The target was a CENP-V/GFA domain-containing protein from Gammaproteobacteria.

Target sequence: MKHTLETYKGSCLCKEISFEVHGFEQHIAHCHCSMCRKFHGSAYGTLAKVHELTWLSGKELLKEYVAPNGTTRTFCSHCGSSIGFRSKGCSLSEIELALALFDEDIPVQIDAHIFTDYKSNWDEITSALPQYQEGRKLPD

Starting nanobody, numbered sequentially along the chain: EVQLQASGGGLVQAGGSLRLSCAASRSLREFLSMGWYRQAPGKQRELVASIASDGGPYYPDSVKGRFAISRDNAENTVYLQMNSLKPEDTAVYYCNTFNPGGPSFWGQGTQVTVSS

Predicted structure:
């Protein structure tokens, strides 16, 4: 499959914020921590670090919430769409994007569930993917 | 807490080469990926190379074929080999670590200046 120079586009619910990326870092997990659940309004959040992010429109509508631990979650100020996450010390250019925002099929594979100690009781994980009670652990 | 020490910057003429090093205070195996970024005055910091623990490297088109990232787990060091340098490669270069949903750690920058 050819894989150079491809771009992938996404947008928020109201379409005013739009962006494109050239690729994704591997090892994408469903994160069950309470902040992800609350921020995404869901049983978990799914975000990925991206390559060569360009904001095509609506960058001025991005709004941020900085948690006490220094992490920043970014959302659309107009429609509320959850846009991304960045750890302390990262700028907007290093944001992890919510995969739900992409308007086309993307070449990613989810490979784990993380922070499952904080999973909601009303959701069941039925897949055979590895589960980590906290952050993922890398094999030796 | 992780400390990253970037080094190897300097002044070089266009067409030349430099090798940057990023030594980590902890095992590189603790990080899913590591990357090199650069920031020129007045510009946003941009990724120039990343390498995952179990994947091949990634390069944007602006440096592909000229830059090579590698890691040495025994020395806890990530390298950036920069060849065929151009004046537009002039920037402060930073290394970092990445774990999804976890903290990222950043090194101090090392200046690279490419004269024409």
């Amino acid at each position: 499959m050819k894989h150079t120079l491809e771009t992938y586009k996404g947008s928020c619910l109201c379409k005013e914020i739009s962006f494109e990326v050239h690729g994704f870092e591997q090892h994408i997990a469903h994160c069950h921590c309470s902040m992800c659940r609350k921020f995404h309004g869901s049983a978990y959040g799914t975000l990925a670090k991206v390559h060569e992010l360009t904001w095509l429109s609506g960058k001025e509508l991005l709004k941020e919430y900085v948690a006490p631990n220094g992490t920043t979650r970014t959302f659309c100020s107009h429609c509320g769409s959850s846009i991304g996450f960045r750890s302390k010390g990262c700028s907007l250019s290093e944001i992890e994007l919510a995969l739900a925002l992409f308007d086309e099929d993307i070449p990613v594979q989810i490979d784990a569930h993380i922070f499952t100690d904080y999973k909601s009781n009303w959701d069941e994980i039925t897949s055979a993917l590895p589960q980590y009670q906290e952050g993922r652990k890398l094999p030796d | 807490e992780v400390q990253l020490q970037a080094s190897g910057g300097g002044l070089v003429q266009a067409g030349g080469s430099l090798r940057l090093s990023c030594a980590a205070s902890r095992s590189l195996r603790e990080f899913l990926s590591m990357g090199w970024y650069r920031q020129a005055p007045g510009k946003q910091r941009e990724l120039v190379a990343s390498i995952a623990s179990d994947g091949g490297p990634y390069y944007p088109d602006s440096v592909k074929g000229r830059f090579a990232i590698s890691r040495d787990n025994a020395e806890n060091t990530v390298y950036l080999q920069m060849n065929s340098l151009k004046p537009e490669d002039t920037a402060v270069y930073y290394c970092n670590t990445f774990n999804p949903g976890g903290p990222s750690f950043w090194g101090q920058g090392t200046q690279v200046t490419v004269s024409s």

All structures and binding effects here were model predictions, so experiments might show something different.

The first candidate put S104Q into the binder's CDR3, and the predicted result was a loss of binding against the starting design, which remained the reference. S104 had hydrogen bonded to target S87 through both its backbone and its side chain. Glutamine gave up those bonds, reaching instead to bond with target K49 and rest against K49 and C90. Other contacts appeared elsewhere, while binder Y37 came away from target E94. The new interactions apparently did not repay what was lost.

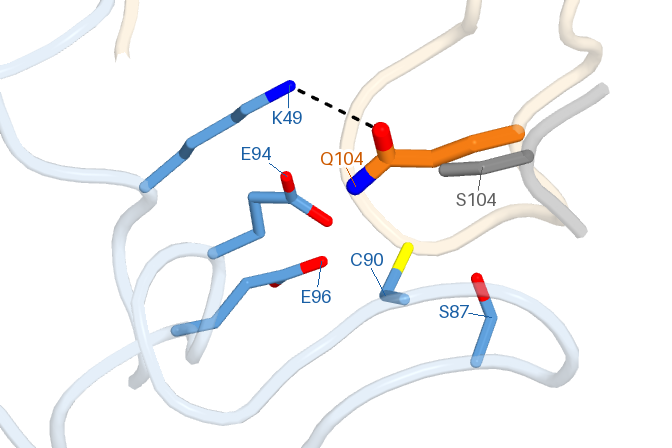
S104Q is shown with the old side chain in gray, the new one in orange, and target K49, S87, C90, E94 and E96 in blue. In every panel, a dashed line is a polar contact in that particular model; the description keeps to bonds found in a majority of the models.

S53Y, in CDR2, left the binder's modelled hold on the target tighter. Serine had made no consistent contact, whereas tyrosine lay against target H27, L138 and P139. An aromatic ring suits a surface made of histidine, leucine and proline, and covering it probably outweighed the lost contact between binder P60 and target E52. This candidate became the reference.

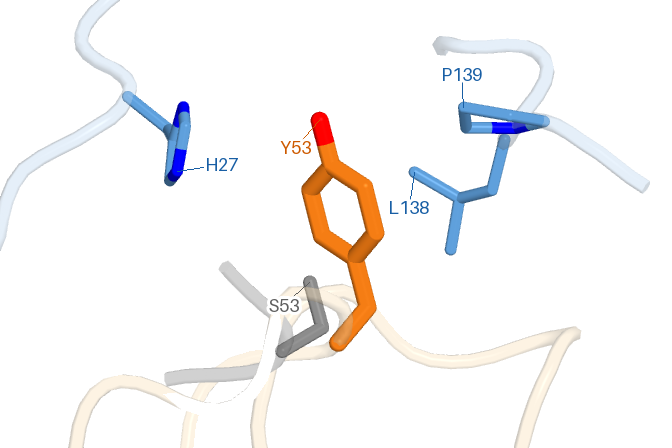
S53Y is shown with target H27, L138 and P139.

Predicted binding under P100D, in CDR3, was greatly improved. Proline had only grazed target H27 and I114. Aspartate settled against target I114 and R136 and formed a salt bridge with the arginine, which also came into contact with binder L32. Pairing a carboxylate with that positive charge was the likeliest source of the gain. The edit was carried forward, so the reference now held S53Y+P100D.

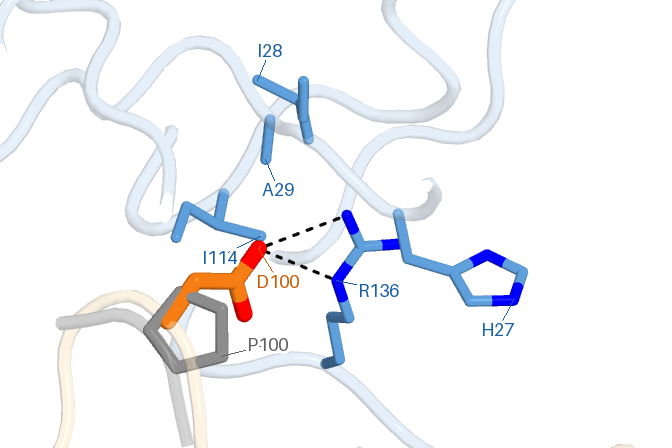
P100D is shown with target H27, I28, A29, I114 and R136.

The Y58H candidate looked like neither a better nor a worse binder than the reference in the predictions. At this CDR2 position, histidine did what tyrosine had done, leaning on target H51 and hydrogen bonding to target E52. Either ring, each with a hydrogen bond donor, seemed adequate for the job. The reference kept Y58.

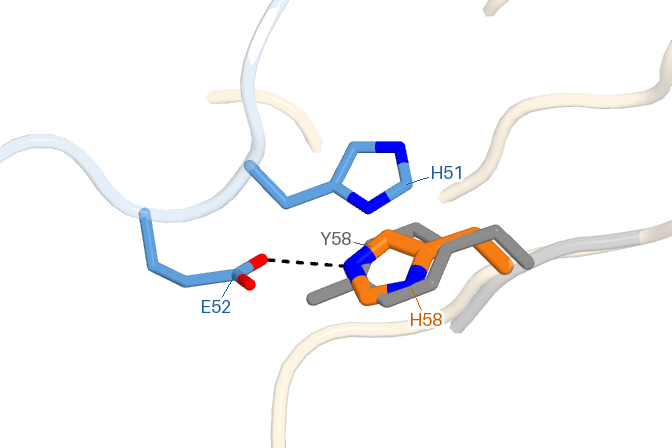
Y58H is shown beside target H51 and E52.

When the binder took on F31D in CDR1, the computed result was a large loss of binding. Phenylalanine had only brushed target L138, yet with aspartate the binder could not be placed reliably on the target. So faint a contact did not explain the drop. The ring may have supported the shape of the loop, and it was retained.

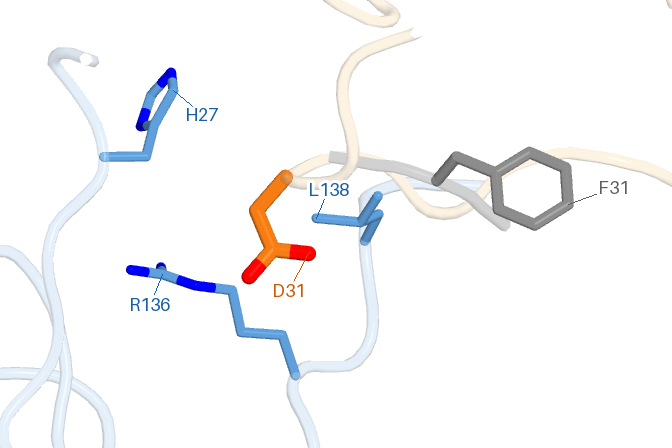
F31D is laid onto the earlier design's pose, with target H27, R136 and L138.

G102P left the predicted grip looser than the reference's and was dropped. Glycine, in CDR3, had lightly touched target S87, while proline found no lasting partner. Binder L32, S33 and D54 picked up contacts, but D100 no longer packed against target R136. Proline restricts the backbone far more than glycine does, so it may have changed how the loop presented that aspartate.

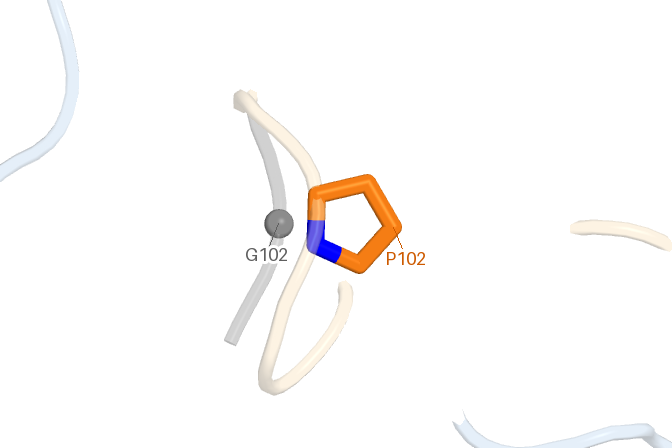
G102P is shown with no target residue near enough to be drawn.

Modelled binding under F31E was severely impaired. As with aspartate, replacing the binder's phenylalanine and its glancing contact with target L138 left no trustworthy arrangement of the complex to inspect. A longer acidic side chain was no remedy, though these candidates could not separate the cost of adding a charge from that of removing the ring. F31 stayed.

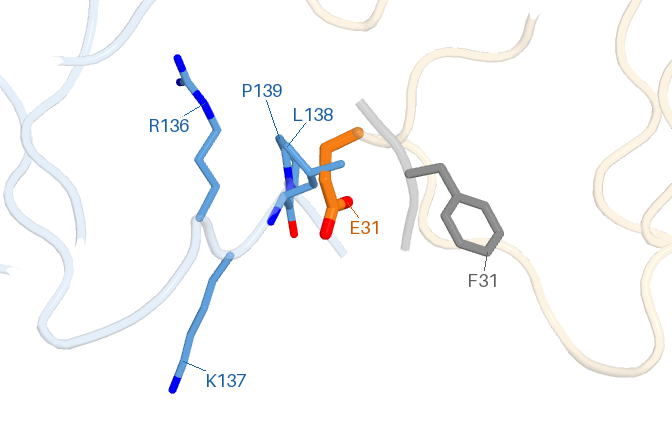
F31E is laid onto the earlier design's pose, with target R136, K137, L138 and P139.

The L32Y candidate was predicted to be a far worse binder than the reference. Leucine, in CDR1, had nestled against target H27 and R136, and tyrosine kept only H27. Binder Y53 also lost its packing with H27. Binder D100 stopped packing against R136, bonded to the backbone of target A29 and sat near the like charge of target E96. The bulkier ring plausibly disturbed both of the earlier gains, and it was not kept.

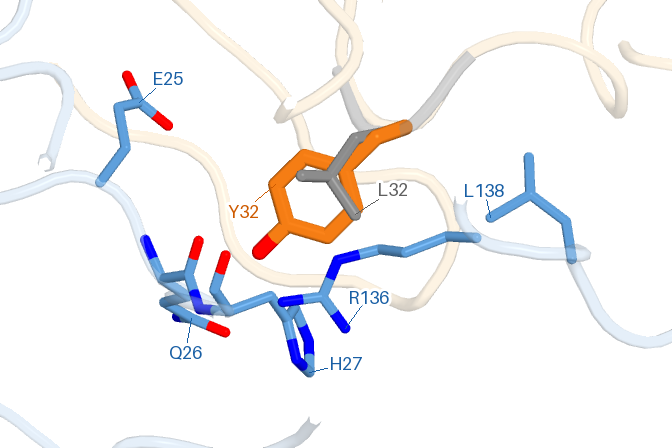
L32Y is shown with target E25, Q26, H27, R136 and L138.

Giving the binder L32A also produced a large predicted loss. Alanine reached neither target H27 nor R136 and merely skimmed L138, while binder D100 again bonded to the backbone of target A29. With a larger and a smaller side chain both faring badly, the position appeared to depend on a close fit, which leucine continued to supply.

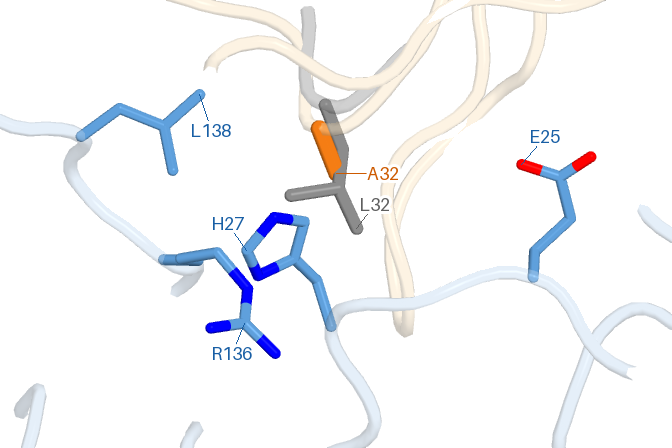
L32A is shown with target E25, H27, R136 and L138.

P103D, in CDR3, left the computed hold much looser. Proline had made only marginal contact with target S87, and aspartate made none that persisted, but the whole binder shifted. Framework Y37 lost its hydrogen bond to target K49 and its packing with E94, and the backbone of binder R45 let go of target S93. The proline, which was retained, may have held CDR3 in a shape that let the framework seat properly.

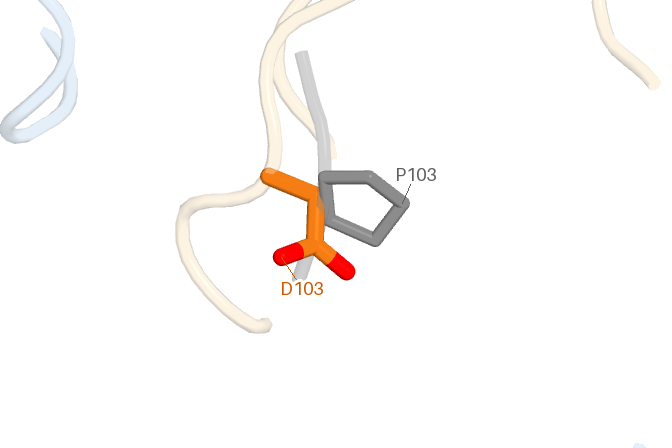
P103D is shown with the old binder laid onto the new pose and no target residue close enough to draw.

Binding under R29P, in CDR1, was predicted to be impaired. Both arginine and proline rested against target D140, and binder L32 and D54 even gained contacts with target L138 and H27, respectively. The contacts therefore offered no clear explanation. Losing a positive charge near D140 or stiffening the loop could have contributed. The reference kept R29.

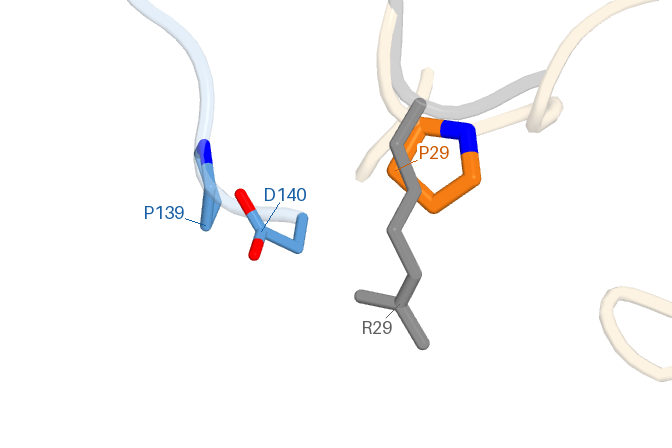
R29P is shown beside target P139 and D140.

The L32P candidate looked like a far poorer binder than the reference when modelled, and it was discarded. Proline traded leucine's contacts with target H27 and R136 for one with L138. Binder S33 gained a hydrogen bond to target E25, but S104 lost its side-chain bond to target S87. Like tyrosine and alanine, proline presumably could not reproduce leucine's fit, and it constrained the backbone as well.

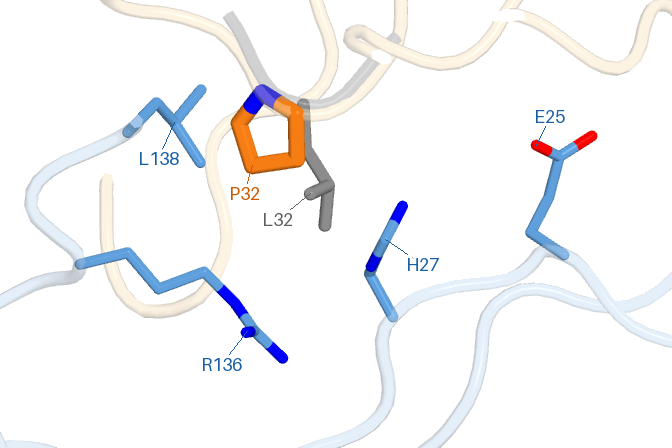
L32P is shown with target E25, H27, R136 and L138.

With Y53F in the binder, the expected result was no real change in binding. Phenylalanine covered target H27, L138 and P139 just as tyrosine had. Because this edit removed only the hydroxyl, it suggested that the earlier benefit at this CDR2 position came from the ring. Y53 remained in the reference.

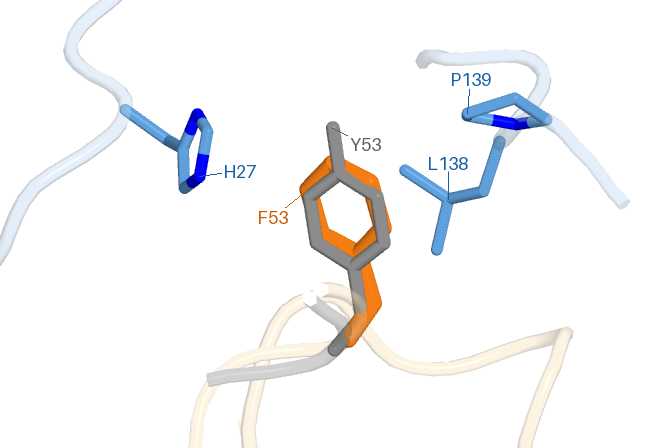
Y53F is shown with target H27, L138 and P139.

F31Y left the predicted hold about as it was and was not adopted. Tyrosine made the same slight contact with target L138 as phenylalanine. Set beside the acidic replacements, this pointed to a preference for an uncharged aromatic side chain at binder position 31, with room for a hydroxyl, even though the position did little directly at the interface.

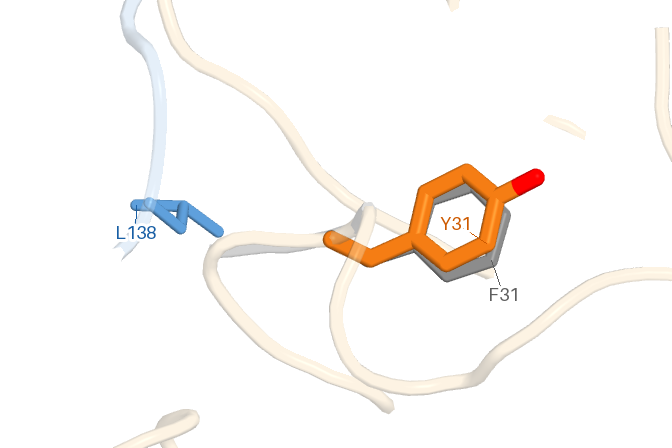
F31Y is shown beside target L138.

Computed binding under F98L, in CDR3, was impaired. Phenylalanine had lain against target K49 and E96, whereas leucine reached only K49, and binder Y37 lost its hydrogen bond to that lysine. A flat ring can support the hydrocarbon stretch of a lysine side chain, so F98 may have helped position K49 for that bond. The edit was set aside.

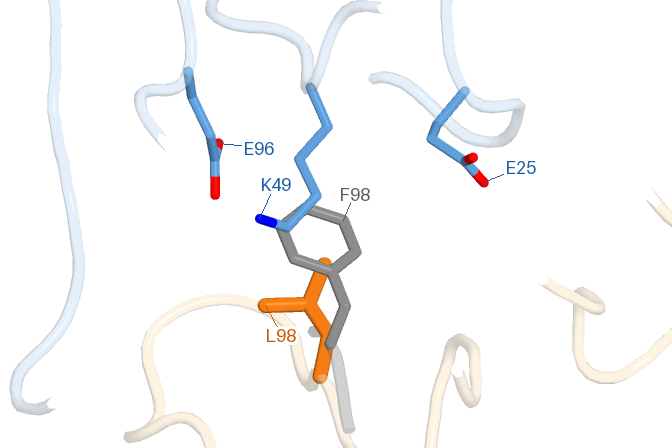
F98L is shown with target E25, K49 and E96.

The F98H candidate looked about level with the reference in predicted binding. Histidine also touched target K49 without E96, and binder L32 lost its contact with target R136, so neither contact seemed essential in itself. Unlike leucine, histidine preserved the bond from binder Y37 to K49, which fitted the idea that a flat ring mattered here. With nothing gained, F98 stayed.

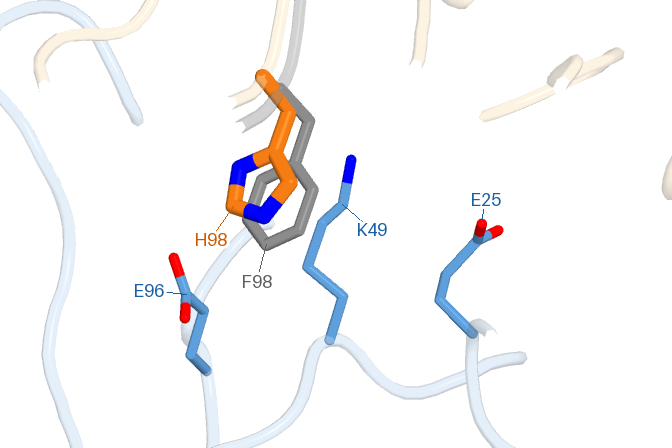
F98H is shown with target E25, K49 and E96.

When the binder took on P103I, the predicted result was weaker binding. Isoleucine lost proline's light touch on target S87, and neighbouring binder S104 lost its hydrogen bonds to that serine. The backbone of binder G102 bonded to S87 instead, while D100 gained contacts with target G135 and the backbone of R136. As with P103D, the damage showed up at other residues, again suggesting that proline organized the loop.

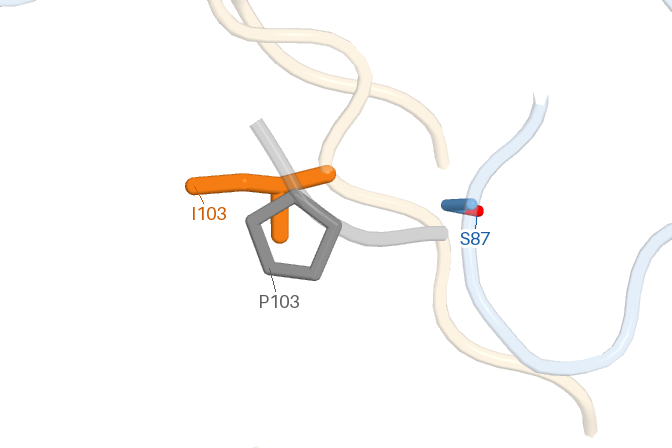
P103I is shown beside target S87.

The best design overall was S53Y+P100D, which was predicted to bind far better than the starting nanobody and had a confidently modelled interface.

Final sequence: EVQLQASGGGLVQAGGSLRLSCAASRSLREFLSMGWYRQAPGKQRELVASIAYDGGPYYPDSVKGRFAISRDNAENTVYLQMNSLKPEDTAVYYCNTFNDGGPSFWGQGTQVTVSS

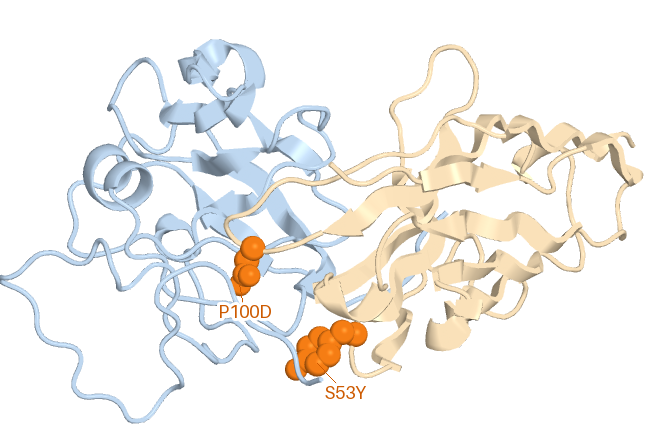
The final complex is shown with the target in pale blue, the binder in pale orange, and the side chains changed by S53Y+P100D as orange spheres.

For this target, the predictions favored an aromatic ring at binder position 53, either tyrosine or phenylalanine, over target H27, L138 and P139, and an aspartate at position 100 paired with target R136. They also favored leucine at 32 against target H27 and serine at 104 bonded to target S87. Position 98 did best with a flat ring, phenylalanine or histidine, against target K49, and position 58 accepted tyrosine or histidine beside target H51 and E52. Binder D54 bonded to target H27, and framework Y37, R45 and W106 engaged target K49 and the stretch from G89 to E94, although no edit tested those binder residues.

The predictions argued against acids at binder position 31, tyrosine, alanine or proline at 32, leucine at 98, glutamine at 104, and new prolines at 29 or 102. They also favored keeping an aromatic residue at 31 and proline at 103, both of which hardly met the target but may have shaped the loops that did.